Engineer: The target is the cold-shock DNA-binding domain protein from Alicyclobacillus.

Target sequence: MQRGVICFVHPNGRQGVLRVRGGWDLPFDAADCAALGHVRPGDHVAFDVMQTPEGPVAYNLIRRR

Starting nanobody, numbered sequentially along its chain: QVQLQESGGGLVQPGGSLRLSCAASGFTFSELADSWVRQAPGEGREWVSFIITEDGSTYYADSVKGRFTIARDNVKNTLYLLMDSLKSDDTAVYYCAKLVTTGGGTLRIYWGQGTQVTVSS

Folding the sequences together gives this model.
């Protein structure tokens, strides 16, 4: 898993943008992960990256301490 | 093809105000949020504000809360950032960014070209 910080979260609780360690900003699509809860901007997360024809997307987010 | 173009940047004294605009054109399937992001020289990007397309809810970073206002004109398809009480720390290139779902359900961020804001005495 890679690591990053939440930049913002859409109110649907599923989608938003995070910053990967190293400075890239990625859209994320958080499946209904049991441990995710309500993330907020500034929260640290771990995630996997899916390569799509339209660019990389973060998924499988896990909130870190 | 979605295109975003910022305008309204410039040089301003501390305590001054600016209004940034971001004109959007092109084809999008589903828009989730519009936002303003800034990058100061030698620093990482900071997501300073966003507005939710569905209900118009707004969010601000603590660094700008109470001083900046995001607004959207749906008729003109234009995003605004009203910046008041500007400080030297607000000096940065300001980008608008649009988070969308494409036709295949895939998330995408579209970025504008940026507009320079410089706050100095």
């Amino acid at each position: 898993m890679q690591r990053g910080v939440i930049c913002f979260v859409h109110p649907n609780g599923r989608q938003g943008v995070l910053r990967v360690r190293g400075g890239w900003d990625l859209p994320f699509d958080a499946a209904d992960c049991a441990a995710l809860g309500h993330v907020r901007p500034g929260d640290h997360v771990a995630f996997d990256v899916m390569q799509t024809p339209e660019g990389p997307v973060a998924y499988n987010l896990i909130r870190r301490r | 093809q979605v295109q975003l173009q910022e305008s309204g940047g410039g040089l301003v004294q501390p305590g001054g105000s600016l209004r940034l605009s971001c004109a959007a054109s092109g084809f999008t399937f589903s828009e989730l949020a519009d936002s303003w992001v800034r990058q100061a020289p030698g620093e990482g990007r900071e997501w300073v504000s966003f507005i939710i397309t569905e209900d118009g809810s707004t969010y601000y970073a603590d660094s700008v809360k109470g001083r900046f206002t995001i607004a959207r004109d749906n008729v003109k398809n234009t995003l605004y950032l009203l910046m008041d009480s500007l400080k030297s720390d607000d000096t940065a290139v300001y980008y608008c960014a649009k988070l969308v779902t494409t036709g295949g359900g895939t998330l995408r961020i579209y970025w504008g070209q940026g507009t320079q804001v410089t706050v100095s005495s």

Analyst: All structures and effects on binding here are computed predictions, not measurements.

Engineer: What does I52->L + L107->Y do to the starting nanobody, our reference?

Analyst: Predicted binding is reduced. In the reference, CDR2's I52 lies against target H10 and P11, and CDR3's L107 against target Q15, P27, F28 and D29. The design has no reliable placement, so its contacts are unknown.

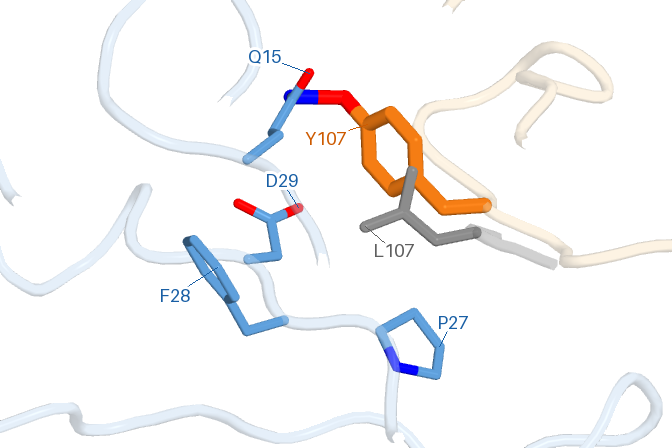
L107->Y beside target Q15 and P27 to D29, with the old side chain gray, the new orange and the target blue. Only one of the repeated predictions is pictured each time, with dashes for its possible hydrogen bonds; the description keeps to bonds found in a majority of the models.

Engineer: And L32->Q + F50->L + T102->N + I109->V?

Analyst: The calculation disfavors it. Originally L32 meets target H10 and Q15, F50 target F8, T102 target E54, and I109 target V17 and P27. With the new pose uncertain, no single change can be blamed.

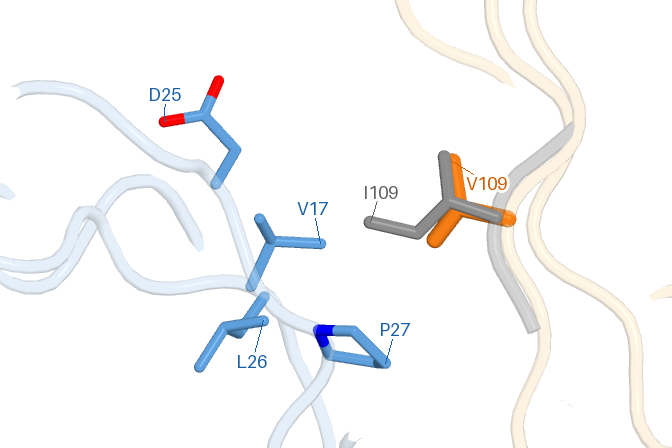
I109->V overlaid on the reference pose, near target V17 and P27.

Engineer: What about I52->G + I109->D?

Analyst: Predicted affinity decreases. No dependable pose emerges, but glycine removes the side chain facing target H10 and P11, and aspartate would put charge beside nonpolar target V17 and P27. Either could be costly.

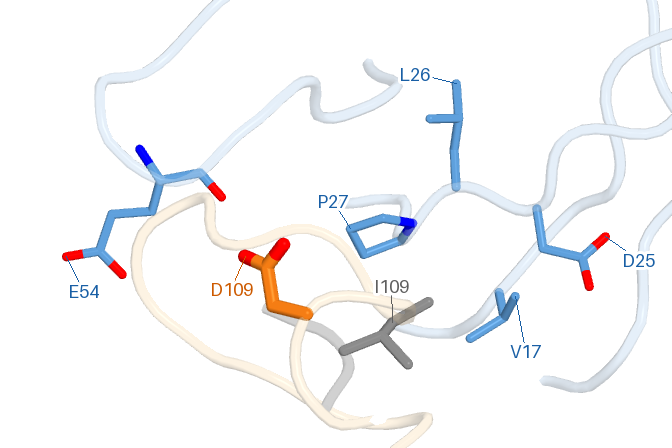
I109->D overlaid on the reference pose, near target V17, D25 and P27.

Engineer: How does L32->T + T102->N fare?

Analyst: It gives a predicted loss. CDR1's L32 rests against target H10 and forms a backbone hydrogen bond with it, while T102 touches target E54. Shorter, polar threonine might cover H10 less well, though the design's placement is unresolved.

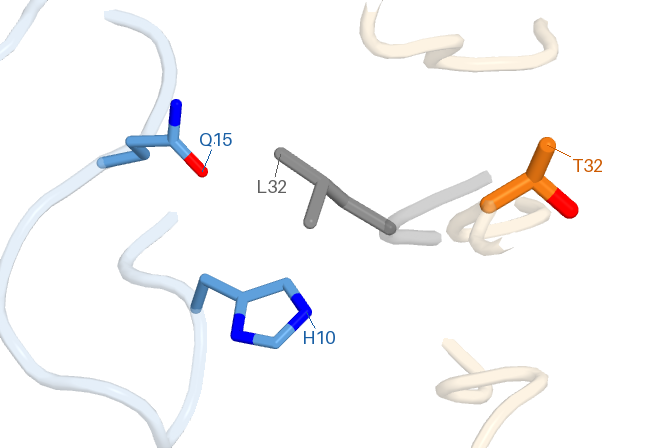
L32->T beside target H10 and Q15.

Engineer: What happens with L107->Y + I109->V?

Analyst: Predicted binding is reduced. Both original side chains touch target P27. Tyrosine may crowd that surface, or valine underfill it, but the pose is too uncertain to tell.

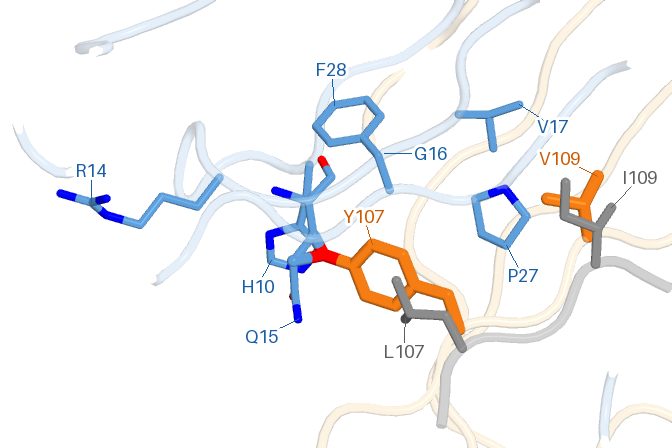
L107->Y + I109->V near target Q15, V17, P27 and F28.

Engineer: And I52->V + T102->S?

Analyst: Predicted binding is essentially unchanged. Valine still reaches target H10 and P11, and serine target E54, suggesting that modest trimming is tolerated. The starting design remains the reference.

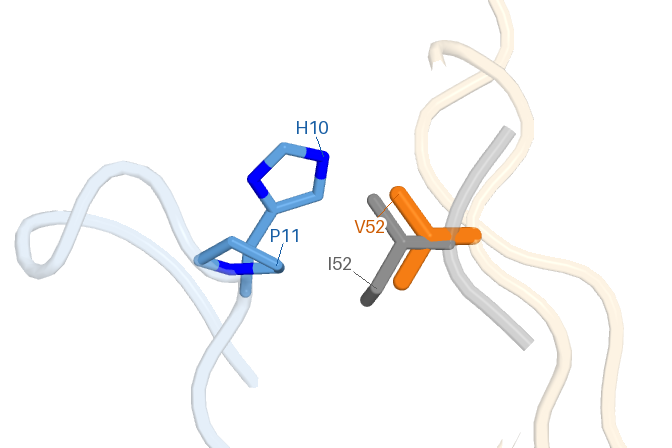
I52->V beside target H10 and P11.

Engineer: What about T102->P + L107->K?

Analyst: This pair is disfavored by the calculation. Proline could constrain the loop facing target E54, and lysine adds charge where leucine meets target P27 and F28. Without a trustworthy pose, both explanations are tentative.

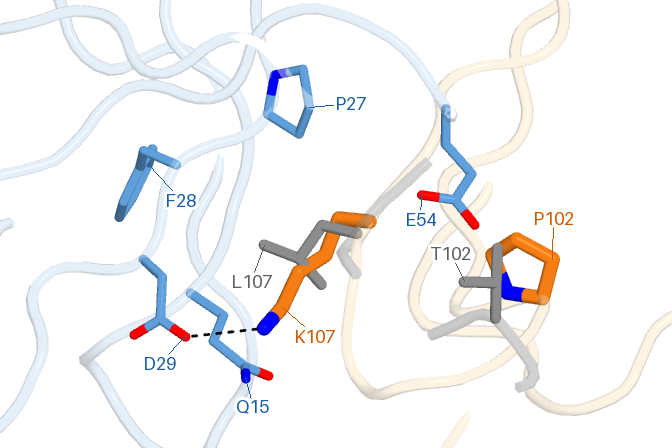
T102->P + L107->K near target P27, F28, D29 and E54.

Engineer: How about T106->S + L107->M?

Analyst: Predicted affinity increases, making this the reference. Serine keeps threonine's contact with target E54 but drops target T52. Methionine meets the same target residues as leucine: Q15, P27, F28 and D29. Its flexible, unbranched chain may fit them better, though neither change is isolated.

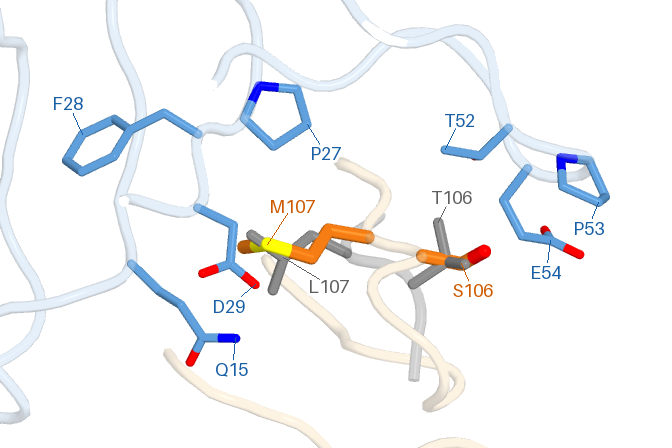
T106->S + L107->M near target Q15, P27 to D29, T52 and E54.

Engineer: What follows from S106->P + M107->L?

Analyst: A predicted loss. Proline touches target T52 instead of E54, and leucine keeps only target Q15 and P27. Binder R108 also loses its salt bridge to target E54, and I109 its contact with target L26, suggesting that CDR3 shifts.

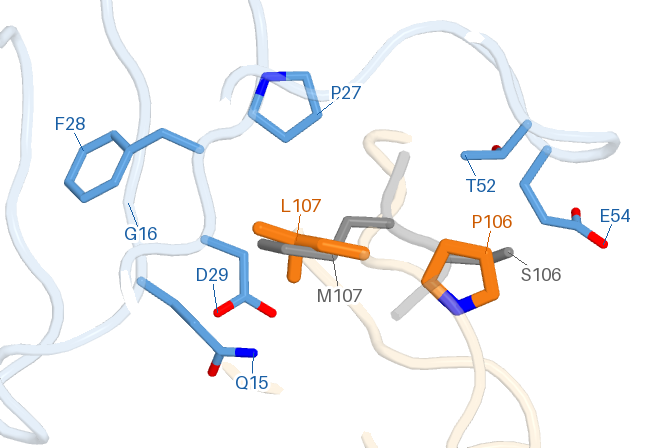
S106->P + M107->L near target Q15, P27, T52 and E54.

Engineer: And L32->Y + F50->Y?

Analyst: Predicted affinity decreases sharply. L32 normally sits against target H10 and Q15, and F50 against target F8. Added bulk or hydroxyl groups may fit poorly there, but the design cannot be placed reliably.

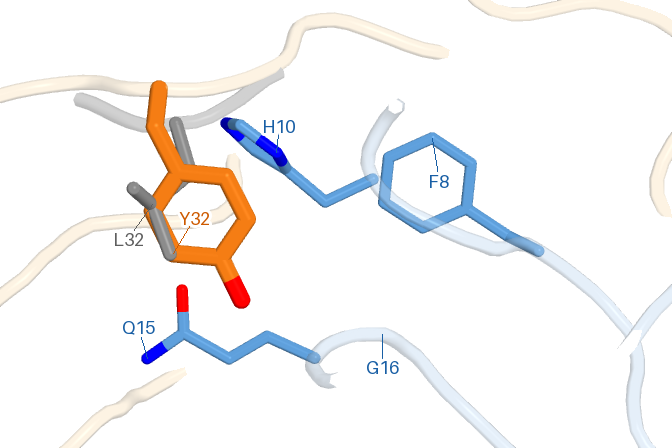
L32->Y near target F8, H10 and Q15.

Engineer: What does T101->I + M107->L do?

Analyst: The calculation disfavors it. Isoleucine grazes target Q15, whereas threonine has no consistent partner. Leucine retains methionine's contacts and adds target V57, so the contacts do not explain the loss.

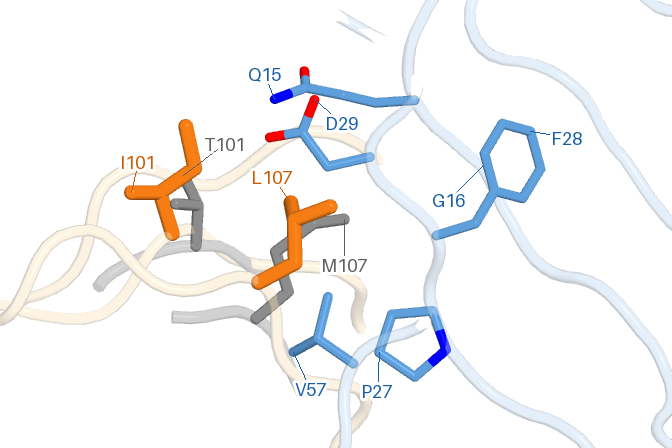
T101->I + M107->L near target Q15, P27 to D29 and V57.

Engineer: How does Y59->M + T101->I + S106->W + R108->K compare?

Analyst: Predicted binding is improved, and this becomes the reference. Where serine reaches only target E54, tryptophan spreads across target M50, T52, P53 and E54. M59 settles against target F8 and P11, while tyrosine only brushes P11. K108 preserves the salt bridge to target E54, and I101 skims target Q15. Broader nonpolar coverage may outweigh the contacts lost between binder W47 and target F8 and between I109 and target L26, but the credit belongs to the set.

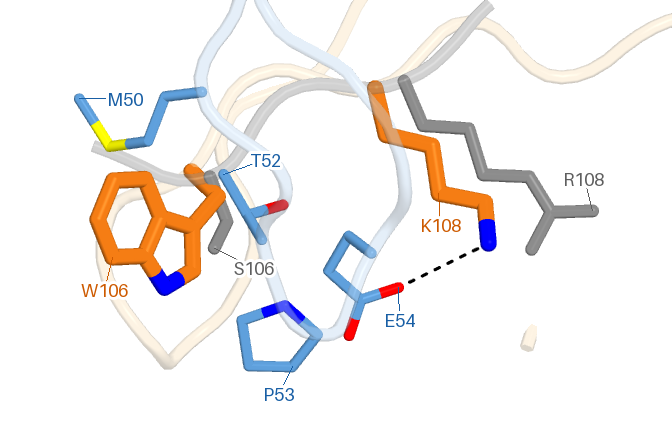
S106->W + R108->K beside target M50, T52, P53 and E54.

Engineer: What about T102->S + W106->R + M107->L + I109->L?

Analyst: Predicted affinity decreases. S102 and L109 keep their predecessors' partners, and L107 adds target F8's more distant neighbor in the sheet, F28. However, arginine retains only target T52, and K108 loses its salt bridge. A looser hold on that target loop may be responsible.

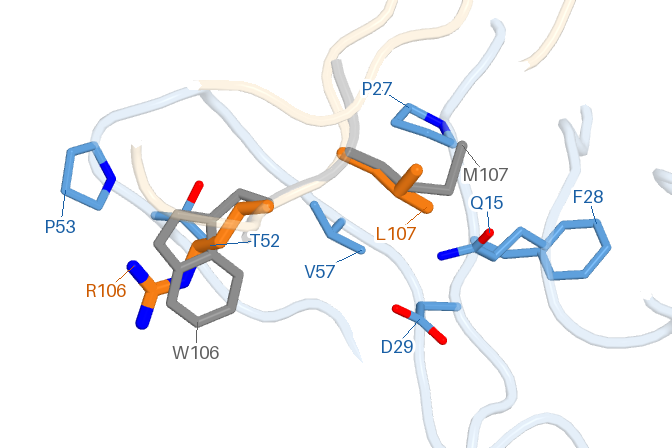
W106->R + M107->L near target P27, F28, T52 and P53.

Engineer: And I52->W + I101->H?

Analyst: The predicted loss is large. Tryptophan keeps target H10 but trades target F8 and P11 for Q15, and binder A33 also leaves F8. Histidine loses isoleucine's faint touch on Q15. The double ring may be too bulky here, though its effect is not isolated.

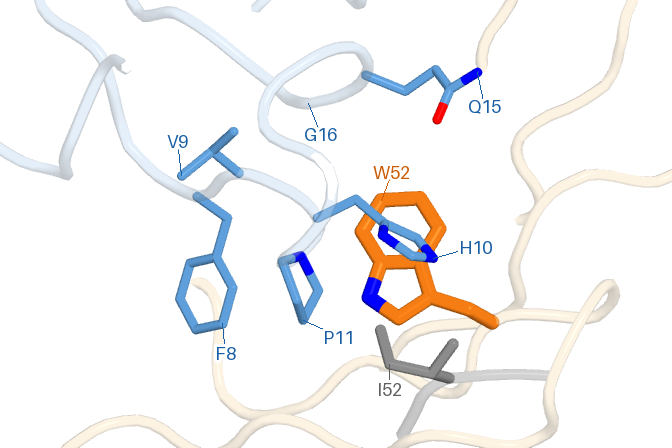
I52->W near target F8, H10, P11 and Q15.

Engineer: What does W106->R + M107->L do by itself?

Analyst: Predicted binding is greatly reduced. Arginine forms a salt bridge with target D32 but gives up target P53 and E54, while leucine holds only target P27. The new charge pair apparently cannot replace the lost packing.

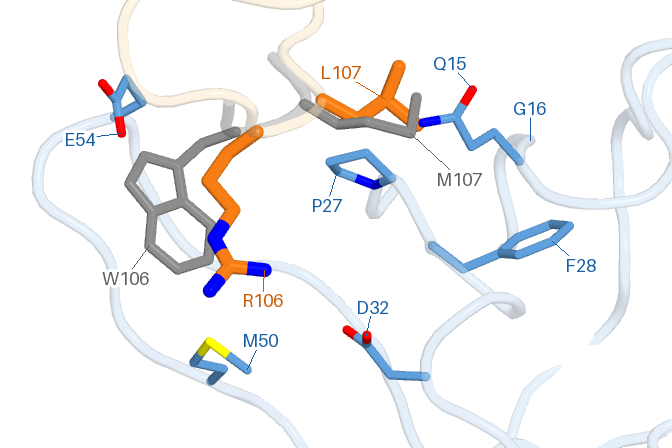
W106->R + M107->L near target P27, D32, M50 and E54.

Engineer: How about L32->D + T102->I?

Analyst: It is strongly disfavored by the calculation. Aspartate loses leucine's contacts with target H10 and Q15, including the backbone hydrogen bond, and binder I52 also leaves H10. I102 still meets target E54, while other CDR3 contacts rearrange. The H10 patch plausibly prefers leucine's nonpolar surface to a short, charged group.

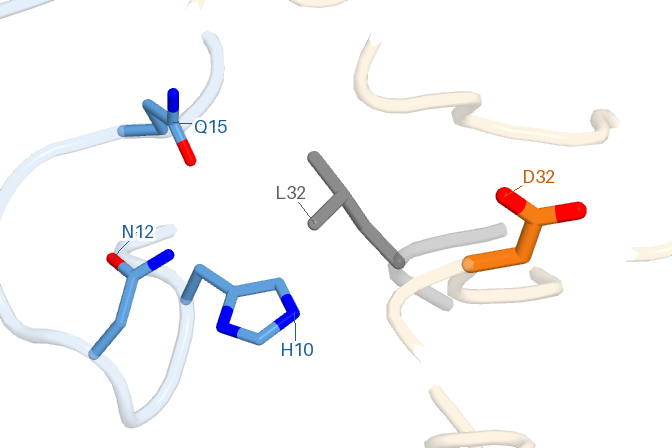
L32->D near target H10, N12 and Q15.

Engineer: And M59->Y + I101->L + W106->R + M107->L?

Analyst: Predicted affinity decreases steeply. Tyrosine loses target F8 and P11, arginine loses target M50, and K108's salt bridge disappears. L101 still only grazes target Q15, and L107's added contact with target F28 seems insufficient to compensate.

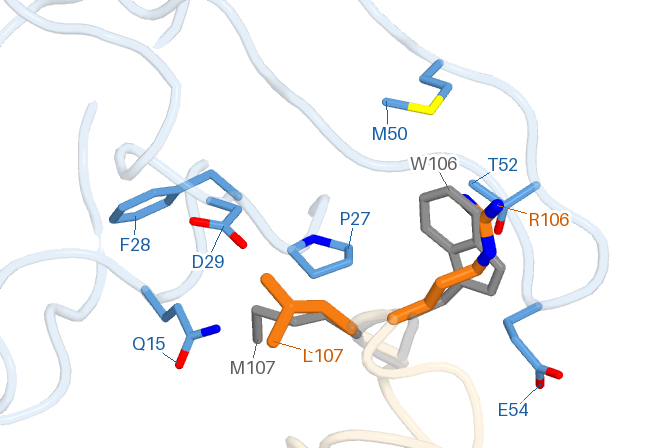
W106->R + M107->L near target P27, F28, M50, T52 and E54.

Engineer: What comes of F50->I + I52->F?

Analyst: A predicted gain, so this becomes the reference. I50 maintains contact with target F8, while F52 keeps target F8, H10 and P11 and adds V9. Binder W47 regains F8, although L32 leaves target Q15 and M59 leaves P11. The smaller residue at 50 may make room for the ring at 52, but neither change appears alone.

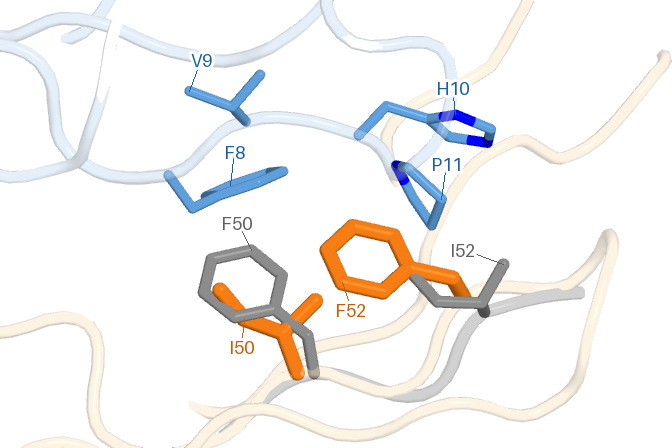
F50->I + I52->F beside target F8, V9, H10 and P11.

Engineer: Which design is best overall?

Analyst: That one, carrying F50->I + I52->F + Y59->M + T101->I + T106->W + L107->M + R108->K. Its predicted binding is greatly improved over the start, with moderate confidence in the modelled interface.

Final sequence: QVQLQESGGGLVQPGGSLRLSCAASGFTFSELADSWVRQAPGEGREWVSIIFTEDGSTMYADSVKGRFTIARDNVKNTLYLLMDSLKSDDTAVYYCAKLVITGGGWMKIYWGQGTQVTVSS

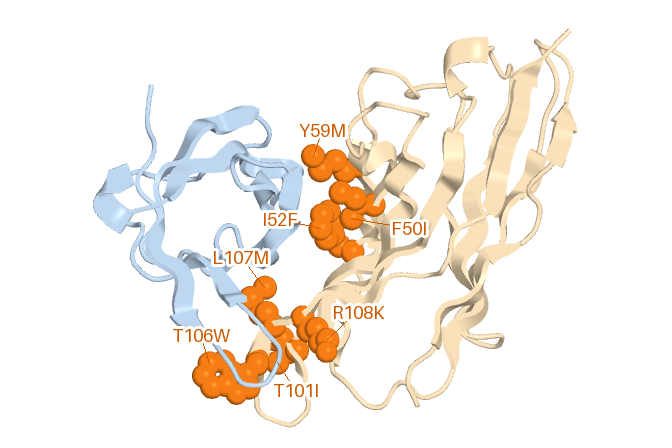
The whole final complex, with the target pale blue, the binder pale orange and the changed side chains as orange spheres.

Engineer: What does this target want from a binder?

Analyst: The predictions favor broad nonpolar coverage of its strands. Binder A33, W47, I50, F52, M59 and L99 surround target F8, with L32 and F52 against target H10. M107 and I109 cover the region around target P27, and large, aromatic W106 lies across target M50 and T52 to E54. Positive side chains complement the acidic spots: binder K108 pairs with target E54, and framework R45 with target D25.

The predictions disfavor designs with polar residues or tyrosine at binder position 32, glycine or tryptophan at 52, proline or arginine at 106, tyrosine, lysine or a return to leucine at 107, or replacements for I109. Because these changes all come in combinations, each preference is an inference. Overall, the calculation favors extending the packing while preserving the salt bridge to target E54.